Reshaping a nanobody against a RidA family protein

The nanobody covered a largely helical surface of its target, a RidA family protein from Alphaproteobacteria. Small alanine side chains and a tyrosine offered places for nonpolar packing, while arginines and acidic residues lay among them and in the adjoining loops. All structures and binding outcomes described here came from computation, not from measurement.

Target sequence: MDKKAIIPPDRQSYYSDWHFAPAILSGGFLFVSGCTGASPDGSLPRSPEAQVRQAFANVGTVLAEAGADFGDVVEMTSYHVGLLDHLDLFRRVKDDYIAEPYPAWTAIGVSELAAPGALIEIRVTAKQPSNR

Starting nanobody: QVQLQESGGGLVQAGGSLRLSCAASGTIDDVLFMGWYRQAPGKERELVASIFSNGVLIYADSVKGRFTISRDNAKNTVYLQMNSLKPEDTAVYYCAVLLEGTSSDSDDNGYWGQGTQVTVSS

Residues were numbered sequentially along each chain, without an antibody numbering scheme. The binder used its framework as well as its three variable loops, CDR1 to CDR3. In CDR2, F52 lay against target R53 and A57, and I58 against target A57 and Y97. In the framework, Y37 hydrogen-bonded to target R53 and D96, L47 rested on target D96 and Y97, and K64 paired with target D69. CDR1 and CDR3 reached the stretch from target P45 to R53. Each new design was made from the best design so far and compared with it.

The first design combined the swaps S50Y/I58Q/G101S and gave a large predicted loss. In the starting binder, S50 had only grazed target Y97, G101 had brushed target R46 and S47, and I58 had been seated on target A57 and Y97. The variant could not be placed reliably, so its contacts were unknown. A bulky tyrosine may have crowded the interface, or a polar glutamine may have suited the nonpolar patch poorly, but no swap could be singled out.

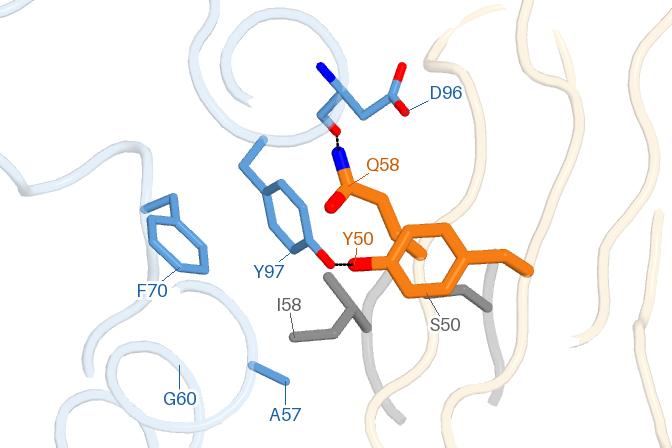
Binder swaps I58Q and S50Y near target A57, F70 and Y97, with old side chains in gray, new ones in orange and target residues in blue. Dashes in these pictures mark polar contacts in a single prediction; some don't hold up in repeat predictions, and the text doesn't count them.

The second design carried F52Y alone, and computed binding went down sharply. The CDR2 phenylalanine had lain across target R53 and A57, whereas the tyrosine variant had no dependable binding geometry. Since the two side chains differ only by a hydroxyl, the site probably lacked either the room or a hydrogen-bonding partner for that group.

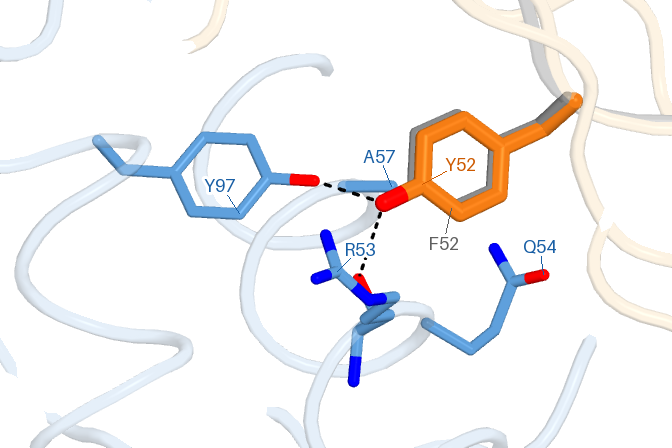
Binder swap F52Y beside target R53, Q54 and A57.

The third design, L32A, left computed binding essentially unchanged. Alanine at this CDR1 position still met target A50, as leucine had, and binder L98 gained a contact with the same residue. The longer side chain therefore appeared dispensable. The starting nanobody remained the best design so far.

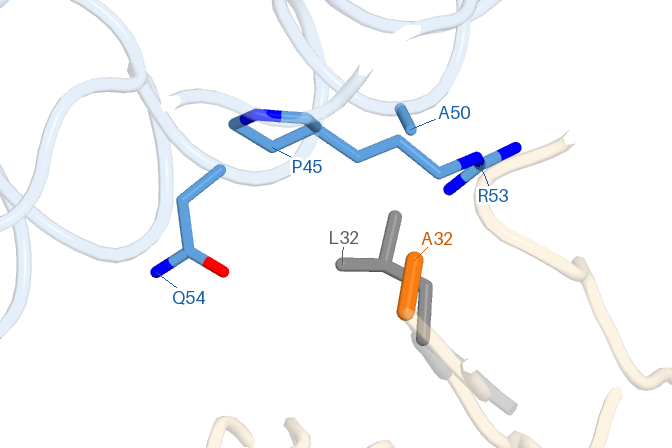
Binder swap L32A near target P45, A50 and R53.

The fourth design introduced L99P/E100S/G110R into CDR3 and outperformed the start in silico. Binder G110 had made no lasting contact, but arginine formed salt bridges with target E49 and D96 and lay against target R53, despite their like charges. Binder E100 had rested on target P45 and R46 and hydrogen-bonded to the R46 backbone, while serine only skimmed R46. Position 99 had no stable contact before or after. Elsewhere, binder L98 gained packing on target A50, binder N109 gained a backbone hydrogen bond with target E49, and binder D30 lost its salt bridge to target R46.

The new salt bridges were conspicuous, but that did not make them the cause. Proline restricts the backbone, as does replacing a glycine, so a change in loop shape was also plausible. All three swaps were carried forward.

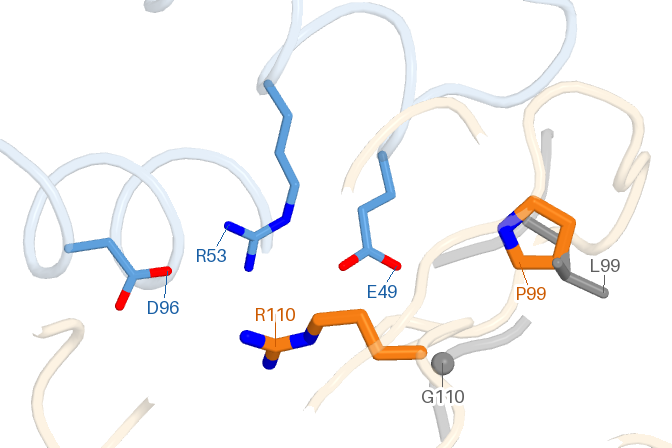
Binder swaps G110R and L99P, with target E49, R53 and D96.

In the fifth design, D107Q made no appreciable difference to predicted binding and was not kept. The CDR3 aspartate had formed a salt bridge with target R92, while glutamine made only glancing contact with target E49, L89 and R92. The ion pair was apparently worth little, as can happen when water competes for both charges.

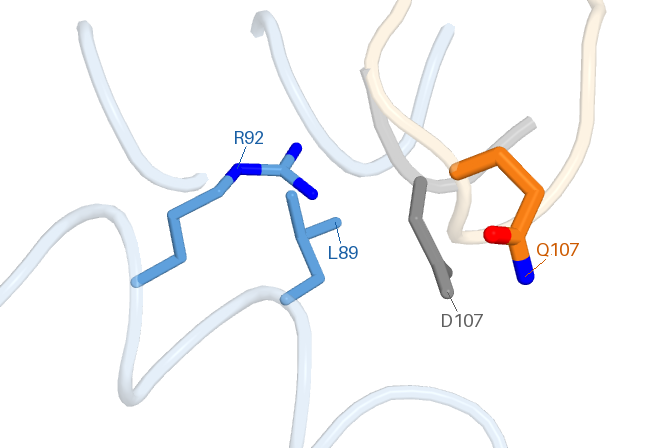
Binder swap D107Q beside target L89 and R92.

The sixth design, V56A/G101D/T102V/S103D, was predicted to strengthen binding. In CDR3, G101 had scarcely reached target R46, but aspartate formed a salt bridge with it. Binder position 56 stayed in light contact with target A57 and T61, as did binder position 102 with target R46 and S47, and position 103 still had no steady partner. Binder K64 also came near the like charge of target R132. Giving R46 an acidic partner again was the likeliest explanation, although the swaps were not tested separately. This became the best design so far.

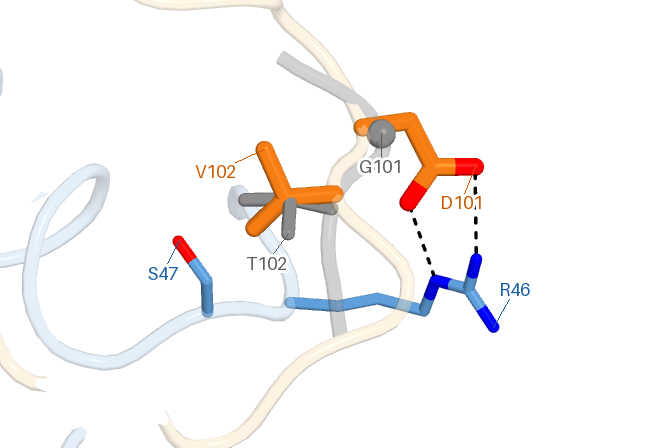
Binder swaps T102V and G101D next to target R46 and S47.

With F52V/L98N/V102W/D107Q, the seventh design underperformed badly in silico. No trustworthy pose emerged, leaving only the old contacts as a guide. Binder F52 had covered target R53 and A57, and binder L98 had fitted against target E49, A50 and R53. Binder V102 had grazed target R46 and S47, and binder D107 had shared a backbone hydrogen bond with target R92. Shrinking one packing residue while making another polar could have undermined the center of the interface, though the large tryptophan might also have interfered.

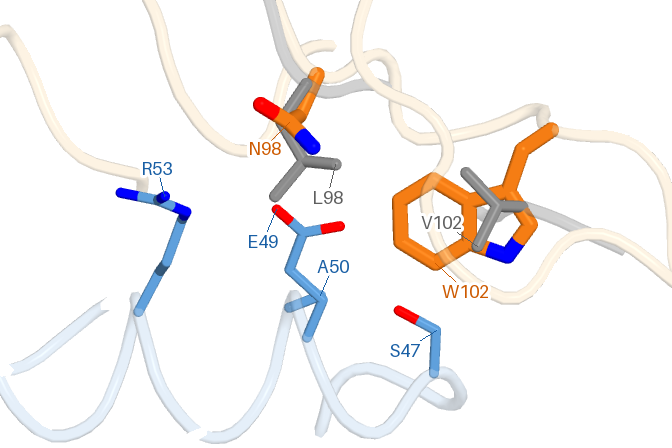
Binder swaps L98N and V102W, laid onto the earlier design's pose near target S47, E49, A50 and R53.

The eighth design, F33L/L98A/S104T/D108H, was predicted to destabilize the complex severely. Beforehand, binder F33 had leaned on target R53, binder L98 on target E49, A50 and R53, and binder D108 on target R92, close to the like charge of target E49. Binder S104 had no consistent contact. This variant also lacked a reliable pose. Trimming two hydrophobic side chains around target R53 may have left a gap, but the four swaps could not be disentangled.

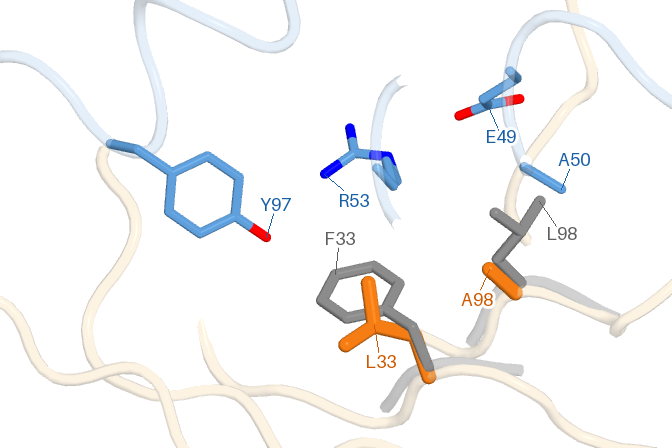
Binder swaps L98A and F33L, laid onto the earlier design's pose near target E49, A50 and R53.

The ninth design made the single swap R110S, and computed binding held level. Serine gave up the salt bridges to target E49 and D96 and kept only a faint touch on E49. It also removed a positive charge from the neighborhood of target R53 and R92, so attraction and repulsion may have roughly cancelled. This argued against crediting those salt bridges for the fourth design's predicted gain. The best design so far retained R110.

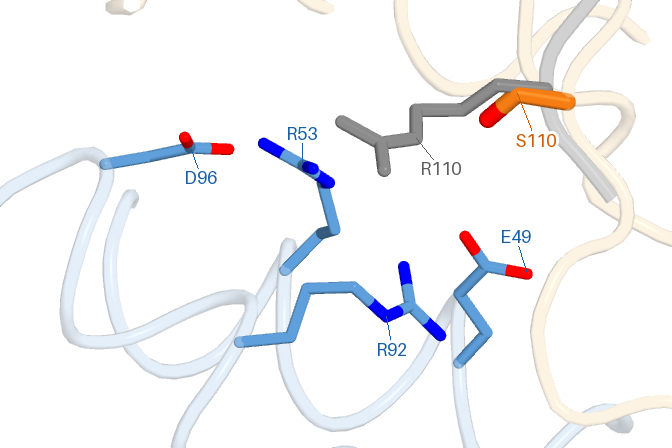
Binder swap R110S among target E49, R53, R92 and D96.

The tenth design, N54D, brought a predicted gain. Asparagine at this CDR2 position had hovered at the edge of target Q54 and N58. Aspartate, almost the same size, hydrogen-bonded to target Q54 and settled against target P40. A carboxylate is a strong acceptor for a glutamine amide, which probably helped secure this margin of the interface. The swap was carried forward.

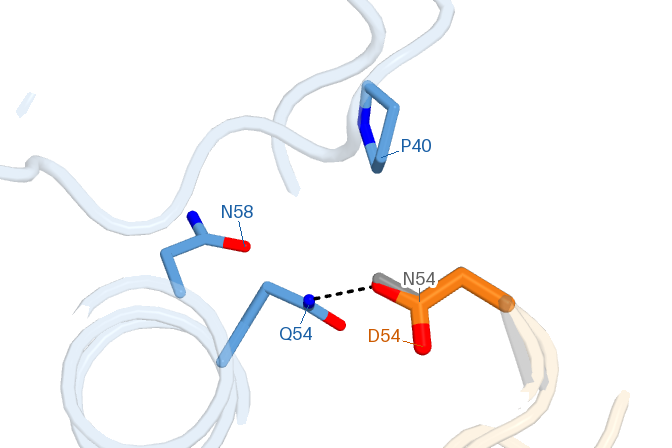
Binder swap N54D with target P40, Q54 and N58.

The eleventh design restored three starting residues through D54N/A56V/D101G, and computed binding fell steeply. Binder position 54 lost its hydrogen bond to target Q54 and its packing on target P40, while position 101 lost both packing and a salt bridge with target R46. Binder position 56 touched target A57 and T61 lightly either way. The result was consistent with the two aspartates acting as anchors, without showing how much each swap cost.

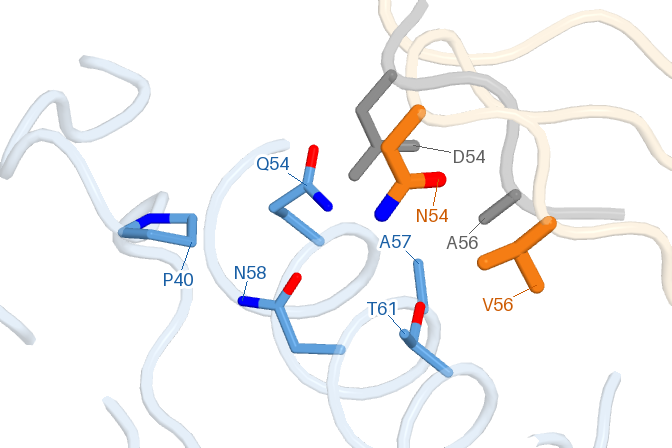
Binder swaps D54N and A56V near target P40, Q54, A57 and T61.

In the twelfth design, I58T was predicted to weaken binding. Isoleucine had spanned target A57, F70 and Y97, but the shorter, more polar threonine reached only Y97. A new contact between binder F52 and target Q54 did not make up the difference. This patch seemed to need a nonpolar side chain long enough to bridge it.

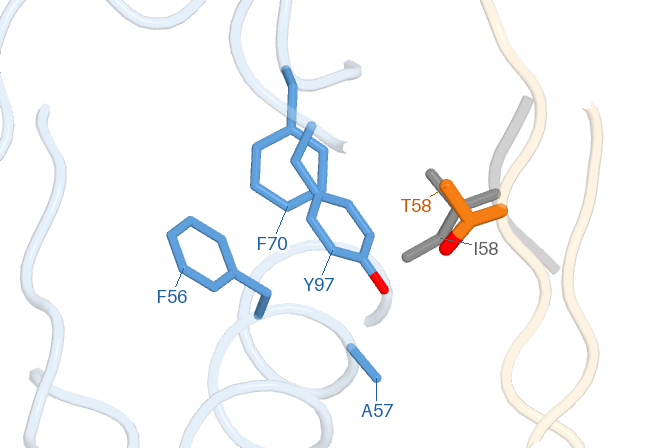
Binder swap I58T beside target A57, F70 and Y97.

The thirteenth design, L98F, produced a large predicted loss. Phenylalanine met target E49, A50 and R53 just as leucine had, and binder L32 gained packing on target R53. Farther along CDR3, however, the backbone hydrogen bonds of binder D107 with target R92 and of binder N109 with target E49 disappeared, and binder D108 no longer sat near E49. The contacts at position 98 did not explain the result, but these other changes suggested that the rigid ring had displaced the loop.

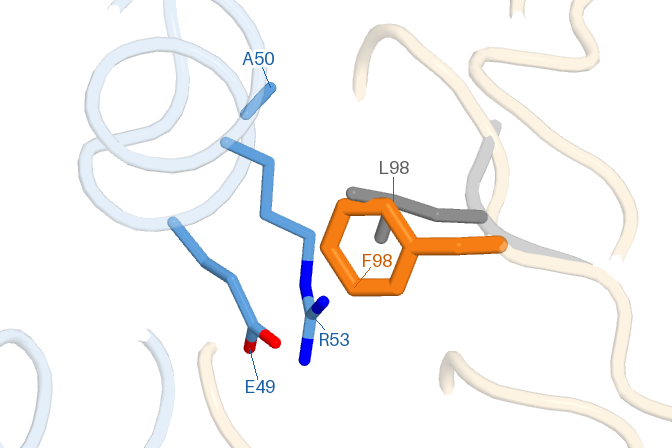
Binder swap L98F against target E49, A50 and R53.

The fourth design's CDR3 was edited again in the fourteenth design, which applied D107Q to the best design so far and performed about equally in silico. Glutamine lost the aspartate's packing on target L89 but preserved the backbone hydrogen bond with target R92. Along with the fifth design, this implied that position 107 did not need a negative charge. The swap was not adopted.

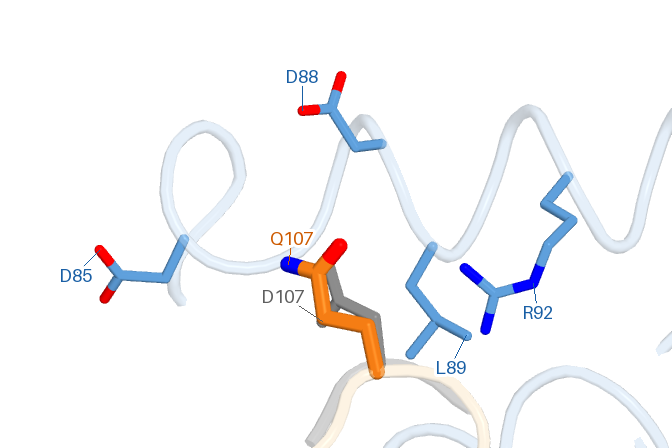
Binder swap D107Q near target D88, L89 and R92.

The fifteenth design, L98M, gave neither a predicted gain nor a loss. Methionine maintained the packing on target E49 and A50, though not on R53. Being flexible and close to leucine in volume, it presumably fitted a space that phenylalanine could not occupy without disturbing the loop. Leucine was retained.

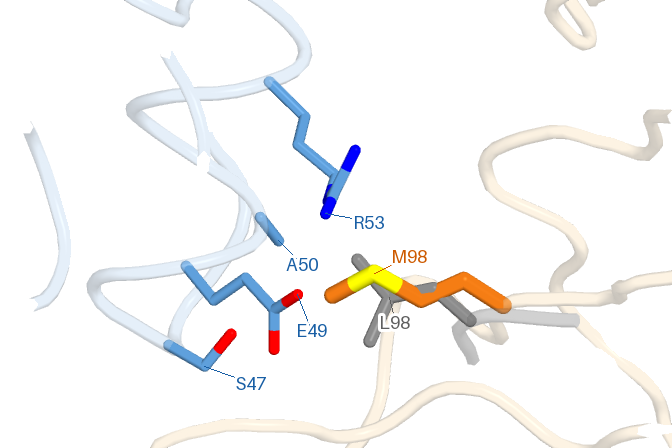
Binder swap L98M with target E49, A50 and R53.

The tenth design was therefore the best overall. It carried N54D/V56A/L99P/E100S/G101D/T102V/S103D/G110R, far outperformed the starting nanobody in silico, and had a confidently modelled interface.

Final nanobody: QVQLQESGGGLVQAGGSLRLSCAASGTIDDVLFMGWYRQAPGKERELVASIFSDGALIYADSVKGRFTISRDNAKNTVYLQMNSLKPEDTAVYYCAVLPSDVDSDSDDNRYWGQGTQVTVSS

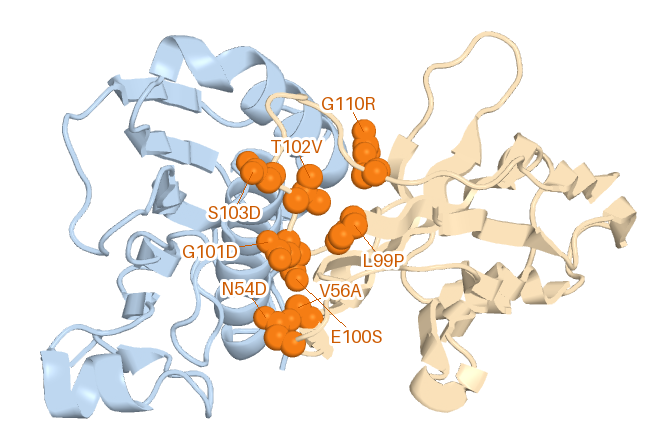
The whole final complex, with the target in pale blue, the binder in pale orange and the side chains that differ from the start as orange spheres.

Taken together, the predictions favored a binder with a closely fitted hydrophobic center. That meant phenylalanine at position 52 over target R53 and A57, isoleucine at 58 across target A57, F70 and Y97, and leucine or methionine at 98 against target E49 and A50. Binder framework residues Y37, L47 and K64 kept their contacts in the final design, although no swap tested them. At the margins, the predictions favored aspartate at binder position 54, facing target Q54, and probably at 101, facing target R46, though the latter was only changed alongside other positions.

Binder positions 32, 107 and 110 tolerated the single swaps tried, even when salt bridges vanished. What the predictions disfavored was disturbing the center with an added hydroxyl at 52, a shorter polar side chain at 58 or an aromatic ring at 98. Combinations that made the central packing residues smaller or more polar also fared poorly. The favored approach to this surface was to preserve the size and nonpolar character of those residues and to add well-matched polar contacts around them.